User: An isoleucine at the very end of the target chain marks this site on a HAD family hydrolase from Caldanaerobacter subterraneus. The binder is a nanobody, numbered sequentially rather than by an antibody scheme.

Target: MKNFMIEVLMNKGLPFEEVAKEVEEYINYSTGIQTIFQMQWLAERVRQIETAPKEMVNPWEYKDEYNRRLKAVVNRRIESILKKDKRPEDYMVKGSKDFLNYLKKLNLQIYLASGTDFQDVIEETKILGVYDFFDEIVGAPPNKMMSSKDILINKLLNEKHLDARNIVIFGDGKVEIELGRKIGALTIGVASREDELGGIDFIKRERLIKAGAHAIIGDFLEKEQVLKWIGII

Starting nanobody: QVQLQESGGGLVQPGGSLRLSCAASGFTFSNYAGRWYRQAPGEEREFVAFIASRRGITNYADSVKGRFTISRDNGKNTLYLQMNSLKPEDTAVYFCVALDIDLKESWGQGTQVTVSS

Structure prediction before any mutation:
């Protein structure tokens, strides 16, 4: 995401140093929102460039190009897994699969909501071997600017009649943490370092604390203690 | 050491209600998750309901959702199953289960529930 936005703005004539700073600041602010909303920001920022053509920029075209580039990366991951060079776990936050398996053995209901397009979420969960753990998966609807996280939460509260106090949200983005706080759910920020897929990233931690997370973890390696703290086991 | 004793089973007509209780002794029940299982004659044990140790998180088998309610009173070391709108298919021996952090199960002896006209 960051490199794509930097490339687009530099190709419109902005200097790298200012572009890199502005994009990084926006990415930090907007973490956890759907891709189409980030592409709206990018399109509006392009429109503000006085030396660029005054064409209308379609955020959906930026999203399509970004998704095309992302799929190339995802396809390389698939090849590495099929060749047995890498395990599915090597592409997940440490302890994630063991955590999902532990929750499944507890007969808990497990839901996934992602800002990624729904079909891509389904494909990725199958590639990573975690699809079957989830009772329901919600992704971004095609060609719509609707929050997948709001869709799932409304379903849990209004169709399944769950008490929000009995919902636990694990998330690395401020959007899901703020949503959980708004409805009265327990919120746990996952502040993993991206290069290690574990441990605590201080920028993520501070962002998630500001969003109102009740607790912060770096990964799922201590899953039993986390669930004991929550009061599940 | 961990002892679980179910009660409240019996014969009931279709559409009726029963409340099962499970008394826990020999341990601090609030450190254990609670479950109910059931087993009809000639069939395998079937998950019925789950409740977290100290939080109101629950889950139910699809066959009992909306009709059965699991609850607990940690002050009394007791697990409950409220069974409403009972059907002949609910006829089974019902087992109380306590689950520790290592996912080790401690089972009660069971109580018979029979739903018949």
């Amino acid at each position: 995401m960051k490199n794509f936005m930097i490339e687009v703005l530099m190709n419109k004539g902005l200097p790298f140093e200012e572009v890199a700073k502005e994009v990084e600041e926006y990415i930090n602010y907007s973490t956890g929102i759907q891709t189409i909303f980030q592409m709206q920001w990018l399109a509006e920022r392009v429109r503000q460039i006085e030396t660029a053509p005054k064409e209308m920029v379609n955020p959906w075209e930026y999203k399509d190009e970004y998704n095309r580039r992302l799929k190339a990366v995802v396809n390389r991951r698939i090849e590495s897994i099929l060749k047995k060079d890498k395990r599915p776990e090597d592409y997940m936050v440490k302890g994630s699969k063991d955590f999902l398996n532990y929750l499944k053995k507890l007969n808990l209901q497990i839901y996934l909501a992602s800002g990624t397009d729904f079909q891509d979420v389904i494909e990725e969960t199958k590639i990573l071997g975690v699809y079957d753990f989830f009772d329901e998966i919600v992704g971004a609807p095609p060609n719509k600017m609707m929050s997948s996280k709001d869709i799932l939460i409304n379903k849990l509260l209004n169709e399944k009649h769950l008490d929000a106090r009995n919902i636990v949200i694990f998330g690395d983005g401020k959007v899901e943490i703020e949503l959980g706080r708004k409805i009265g759910a327990l919120t746990i920020g996952v502040a993993s370092r991206e290069d290690e897929l574990g441990g605590i990233d201080f920028i993520k931690r501070e962002r998630l604390i500001k969003a109102g997370a009740h607790a912060i973890i770096g990964d799922f390696l201590e899953k039993e203690q986390v669930l004991k703290w929550i009061g599940i086991i | 050491q961990v002892q679980l004793q179910e009660s409240g089973g019996g014969l009931v007509q279709p559409g009726g209600s029963l409340r099962l209780s499970c008394a826990a002794s020999g341990f601090t029940f609030s450190n254990y998750a609670g479950r109910w299982y059931r087993q009809a004659p000639g069939e395998e044990r079937e998950f019925v309901a789950f409740i977290a140790s100290r939080r109101g998180i629950t889950n139910y088998a699809d066959s009992v959702k909306g009709r059965f309610t699991i609850s607990r009173d940690n002050g009394k070391n007791t697990l409950y199953l409220q069974m409403n709108s009972l059907k002949p298919e609910d006829t089974a021996v019902y087992f109380c289960v306590a689950l520790d952090i290592d996912l080790k199960e401690s089972w009660g002896q069971g109580t018979q529930v029979t739903v018949s006209s």

How do they meet?

Expert: All structures and binding effects here are computed predictions, not measurements. The binder's CDR2 lies along the target's tail, Gly231 to Ile233, and reaches Arg165 and Asn166. CDR1, CDR3 and more of CDR2 meet a helix end and loop spanning target Tyr102 to Gln109. Each variant is compared with the template, the best design so far.

User: What does A33L+R55L do?

Expert: It ranks far worse, with no reliable binding mode. Binder Ala33 in CDR1 only grazes target Ile232 and Ile233, while Arg55 in CDR2 hydrogen-bonds to the Arg165 backbone and lies against Ile230 and Gly231. Leucine may crowd the tail at 33 or remove a useful bond at 55.

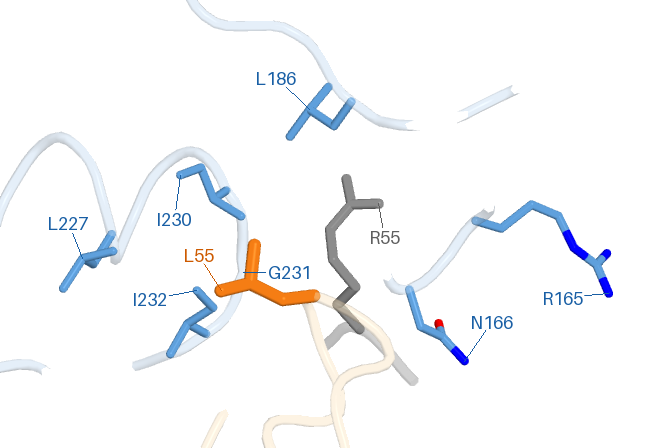
R55L laid onto the template's pose near Arg165, Ile230 and Gly231, with the old side chain gray, the new one orange and target residues blue. In every panel, a dashed line is a polar contact in that particular model; the discussion ignores those that don't recur across predictions.

User: And S53L+I57F, both in CDR2?

Expert: This variant ranks worse and docks differently. Binder Ser53 bonds to the backbone of target Gly231 and Ile232, and Ile57 rests against Asn166 and Ile232. In the new pose, Leu53 meets His214 and Phe57 meets Arg165 and Leu186. The larger side chains may not fit the original arrangement.

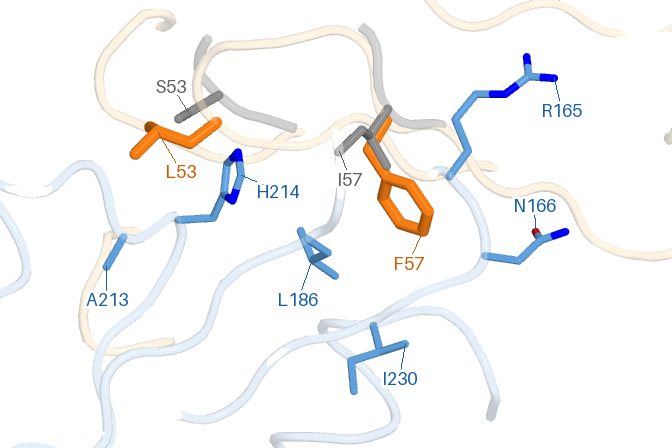
S53L+I57F near Arg165, Leu186 and His214, with the old binder laid onto the new pose.

User: What about R35G+A52S?

Expert: The ranking is far worse, and no dependable complex emerges. Binder Arg35 in CDR1 hydrogen-bonds to target Asn107 and the Lys105 backbone, which glycine has no side chain to do. Serine also puts a hydroxyl where Ala52 touches the nonpolar target Ile232. Either could be costly.

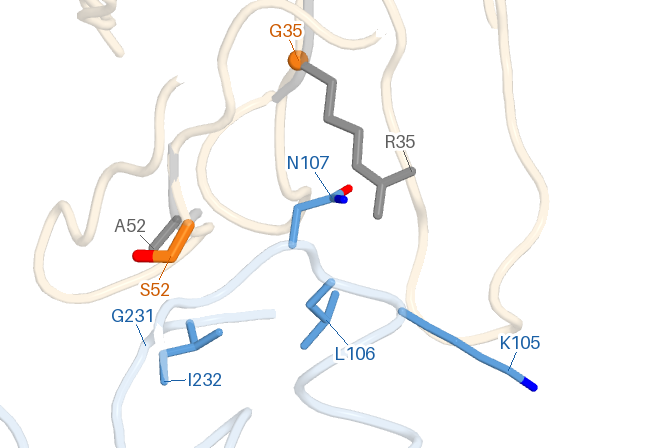
R35G+A52S laid onto the template's pose near Lys105, Asn107 and Ile232.

User: How does S53N+I101L fare?

Expert: It ranks far worse, leaving the pose uncertain. Binder Ile101 in CDR3 nestles against target Glu224, Lys228 and Ile233, and its backbone bonds to Tyr102. Leucine branches differently, and asparagine adds bulk beside the tail, but their effects cannot be separated.

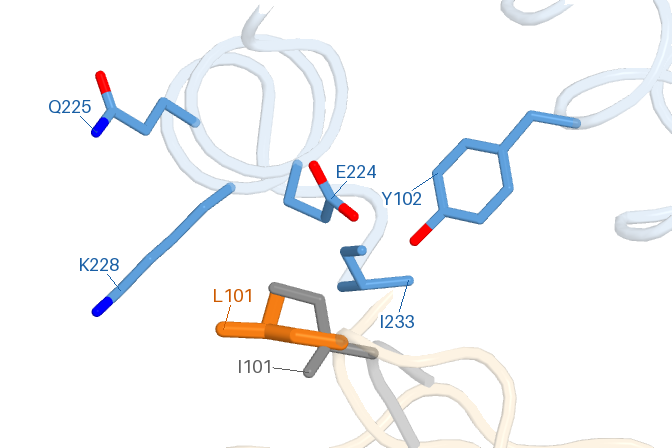
I101L near Tyr102, Glu224, Lys228 and Ile233.

User: What happens with G56V alone?

Expert: It ranks about the same, so the template stays. Binder Gly56 makes a backbone hydrogen bond to target Asn166, whereas valine only brushes Arg165 and Asn166. This CDR2 position apparently has room for a side chain, and that bond seems dispensable.

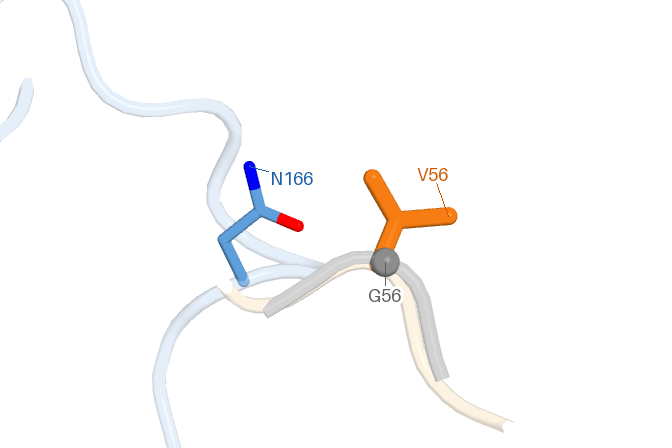
G56V beside Asn166.

User: And D100Y in CDR3?

Expert: This one ranks far worse and has no trustworthy pose. Binder Asp100 makes only glancing contact with target Ile233, so the contacts do not explain the drop. Aspartate may help shape the loop.

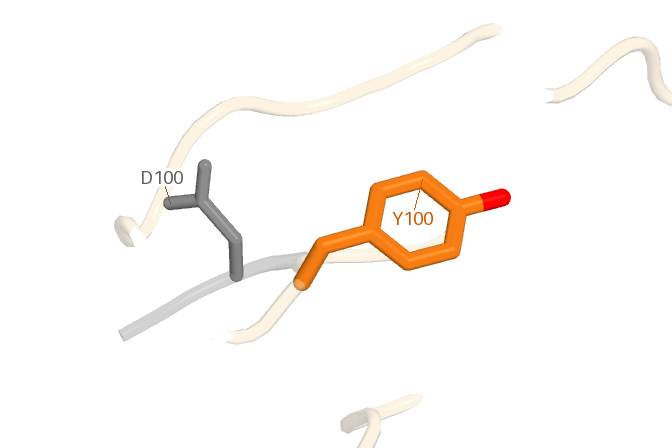
D100Y laid onto the template's pose, with no target residue close enough to draw.

User: What does R35F+I101L give?

Expert: It ranks far worse, without a credible docking. Phenylalanine cannot make binder Arg35's hydrogen bonds to target Lys105 and Asn107. Leu101 again replaces the isoleucine beside Ile233, but with a second mutation present, its own effect remains unknown.

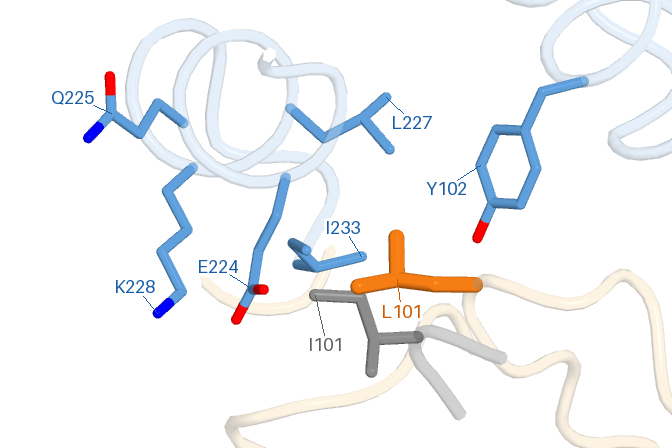
I101L near Tyr102, Glu224, Leu227 and Ile233.

User: What about S53D+R54N?

Expert: The pair ranks far worse, and its placement is unresolved. Binder Ser53 and Arg54 pair backbone to backbone with the target's tail, and Arg54 also bonds to the Lys228 backbone. Asparagine may be too short for that bond, while aspartate brings negative charge near carbonyl oxygens and the chain's end.

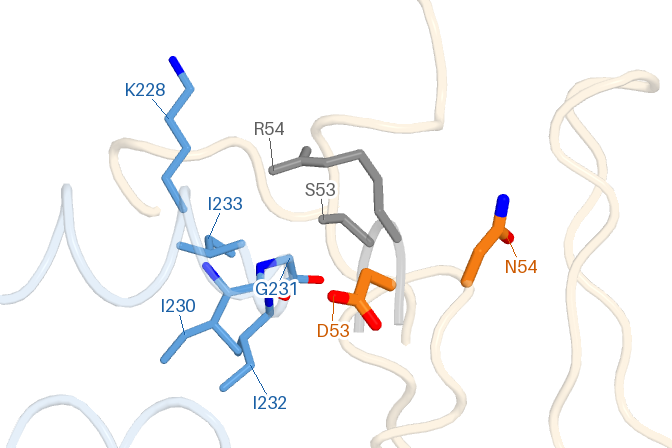
S53D+R54N laid onto the template's pose near Lys228 and Gly231 to Ile233.

User: And R54K+R55D?

Expert: It ranks worse, in a different pose. Both binder arginines originally contact target Gly231. Now Asp55 forms a salt bridge with target Arg181, while Lys54 sits against that same positive residue. The new charge pair does not seem to make up for leaving the tail.

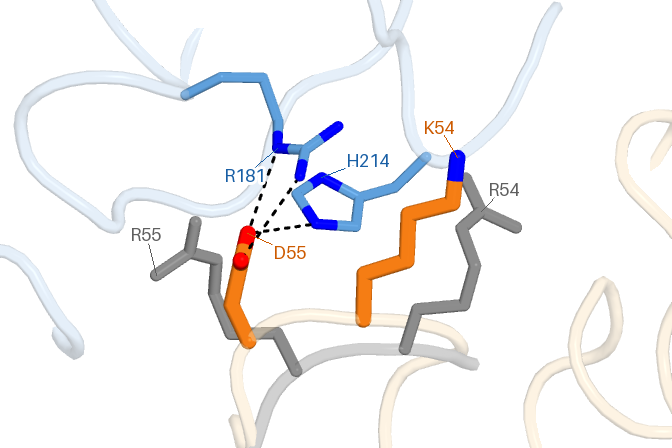
R54K+R55D near Arg181 and His214, with the old binder laid onto the new pose.

User: How does I57W do by itself?

Expert: It ranks far worse, with no convincing pose. Binder Ile57 fits against target Asn166 and Ile232. Tryptophan is also hydrophobic, so its much larger, rigid ring system is the likely problem.

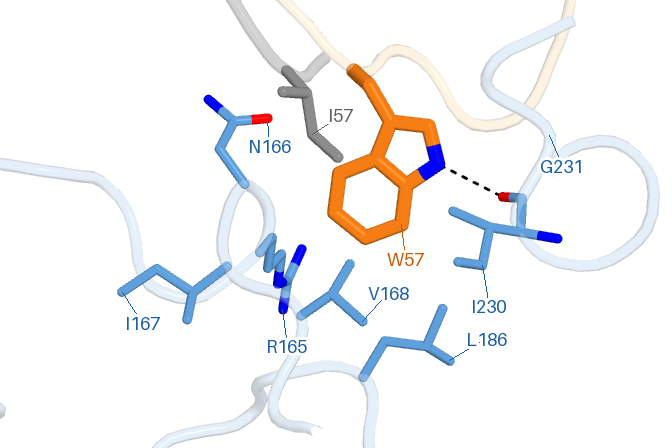
I57W near Arg165, Asn166, Val168 and Ile230.

User: What does R35K do?

Expert: It ranks better and becomes the template. Binder Lys35 keeps arginine's hydrogen bonds to target Asn107 and the Lys105 backbone, and adds close contact with Leu106 and Asn107. The slimmer tip probably settles more snugly at this helix end, where free carbonyls suit a positive charge.

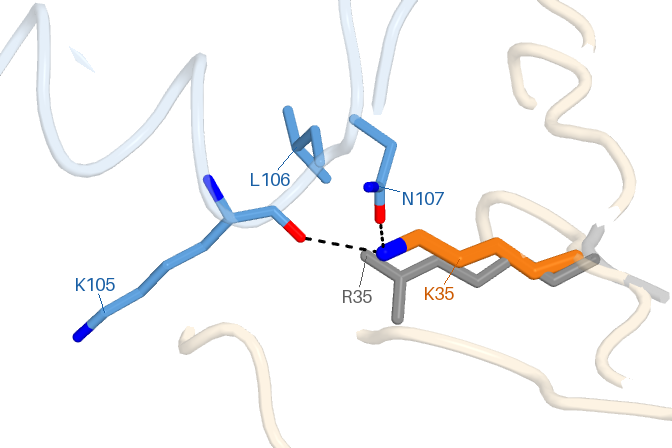
R35K beside Lys105, Leu106 and Asn107.

User: With Lys35 in place, what about N31W+A52W?

Expert: That variant ranks far worse and finds no reliable fit. Binder Asn31 in CDR1 only skims target Ile233, but Ala52 sits directly against Ile232. A clash at 52 is plausible, though neither tryptophan is tested alone.

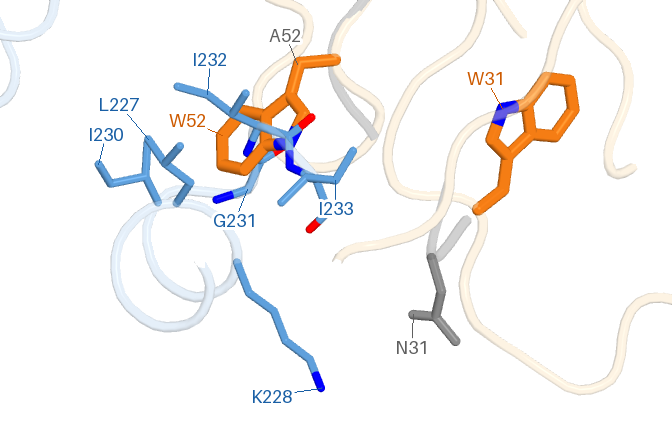
N31W+A52W laid onto the template's pose near Lys228, Ile232 and Ile233.

User: And N59Y+L99V?

Expert: The result ranks far worse, with the binding mode in doubt. Binder Asn59 in CDR2 hydrogen-bonds to target Gln109 and the Asn107 backbone, a geometry tyrosine is unlikely to reproduce. Leu99 in CDR3 now only brushes Lys105, Leu106 and Ile233, and valine is shorter still. Either mutation could contribute.

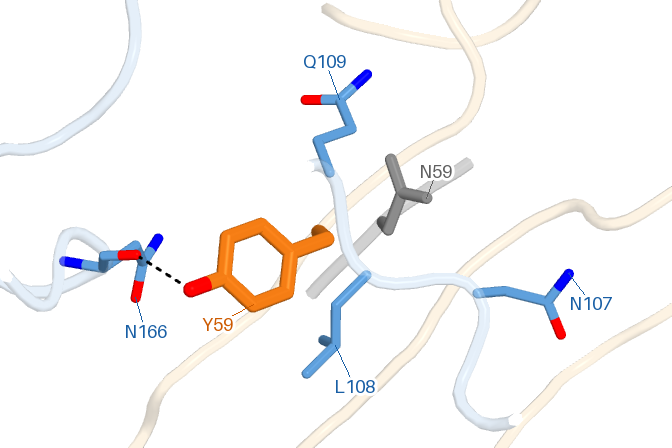
N59Y near Asn107, Leu108 and Gln109.

User: How does S53A+G56P fare?

Expert: It ranks better, and both mutations join the template. Binder Ala53 loses serine's side-chain bond to target Gly231 but keeps the backbone pairing and the contact with Ile233. Pro56 retains the backbone bond to Asn166. Nearby, binder Arg54 gains a bond to the Ile233 backbone, while Arg55 loses its backbone bond to Gly231. Proline may stiffen the loop helpfully, but the gain belongs to the pair.

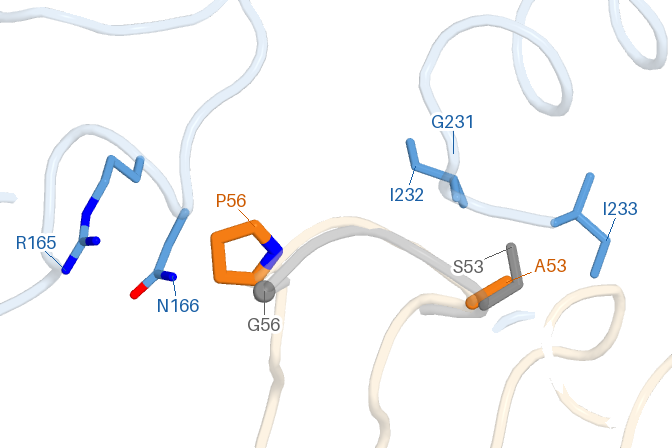
S53A+G56P near Asn166 and Gly231 to Ile233.

User: What about K35N?

Expert: It ranks far worse. Binder Asn35 still hydrogen-bonds to target Asn107, but loses lysine's bond to the Lys105 backbone and its snug contact with Leu106 and Asn107. New contacts elsewhere, binder Arg55 with Gly231 and Leu99 with Leu106, do not compensate. Length and positive charge probably both matter here.

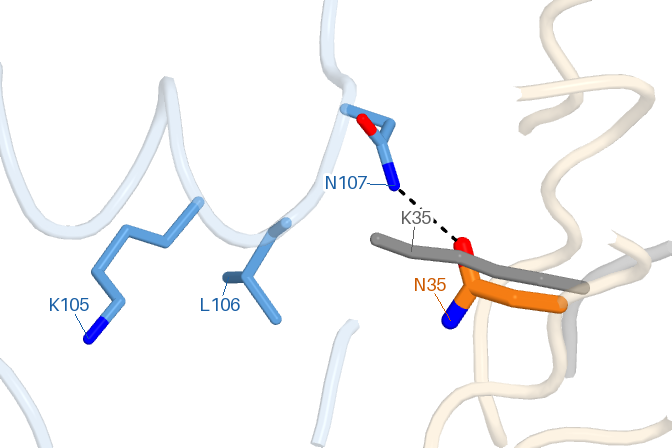
K35N beside Lys105, Leu106 and Asn107.

User: What does R55G+L99I give?

Expert: This pair ranks better and is carried forward. In the template, binder Arg55 touches target Leu186 and Ile230 and bonds to the Ile230 backbone; glycine keeps no lasting contact. Meanwhile Ile99 presses against Leu106, which Leu99 only grazes, and binder Pro56 now meets Arg165. Closer packing at 99 or an easier turn at 55 could be responsible. Arg55's side chain is evidently not essential here.

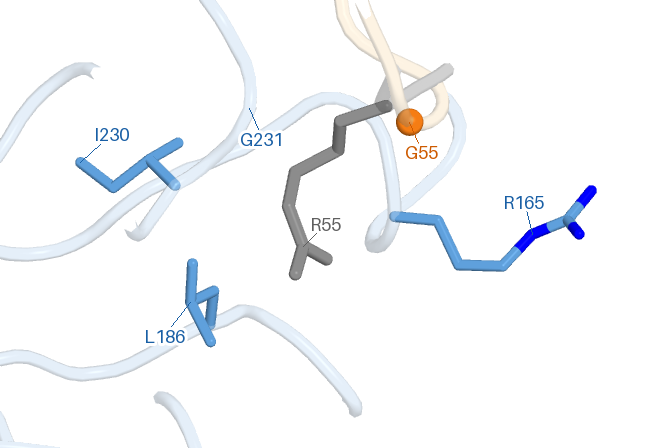
R55G near Arg165, Leu186, Ile230 and Gly231.

User: And I101V?

Expert: It ranks about level, so Ile101 stays. Binder Val101 keeps the backbone bond to target Tyr102 and the contacts with Glu224 and Ile233, and also touches Lys228. Both side chains branch at the beta carbon, which may explain the tolerance.

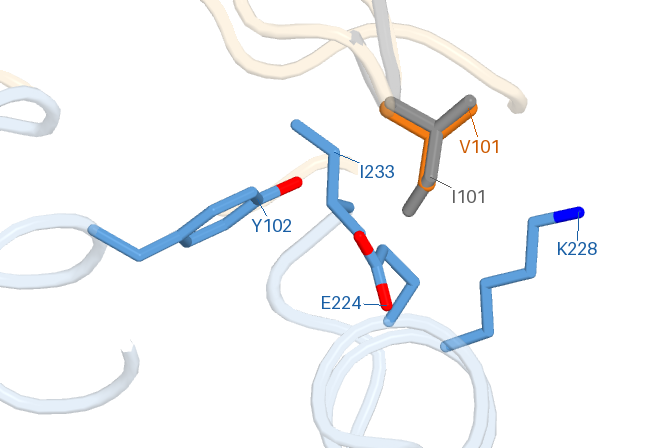
I101V near Tyr102, Glu224, Lys228 and Ile233.

User: Which design is best overall?

Expert: The one carrying R35K+S53A+R55G+G56P+L99I. It ranks far better than the start, and its interface is predicted with confidence.

Final nanobody: QVQLQESGGGLVQPGGSLRLSCAASGFTFSNYAGKWYRQAPGEEREFVAFIAARGPITNYADSVKGRFTISRDNGKNTLYLQMNSLKPEDTAVYFCVAIDIDLKESWGQGTQVTVSS

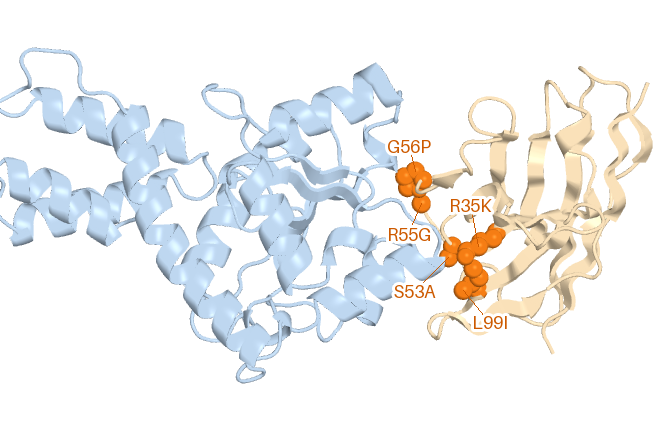
The whole final complex, with the target pale blue, the binder pale orange and side chains that differ from the start as orange spheres.

User: What does this target want from a binder?

Expert: The predictions favor holding two patches together. At target Lys105 to Gln109, they favor a long, positive donor at binder position 35, with lysine ahead of arginine and asparagine far behind lysine. Binder Tyr37 and Asn59 add hydrogen bonds to Asn107, while Phe50, Ile99 and Leu103 cover Leu106 with hydrophobic side chains.

At the target's tail, the favored arrangement is backbone pairing through binder positions 53 and 54, with small residues at 52 and 53 and Arg54 bonding to the Lys228 and Ile233 backbones. Gly55 and Pro56 suit the following turn, although each arrives with another mutation. Ile57 covers target Ile232, and isoleucine or valine at 101 sits against Ile233.

The clearest things to avoid are asparagine at binder position 35, tryptophan at 57 and tyrosine at 100. Bulk at 52, 53 or 59, acidic residues in CDR2 and leucine at 101 also look unfavorable, though that evidence comes only from paired mutations.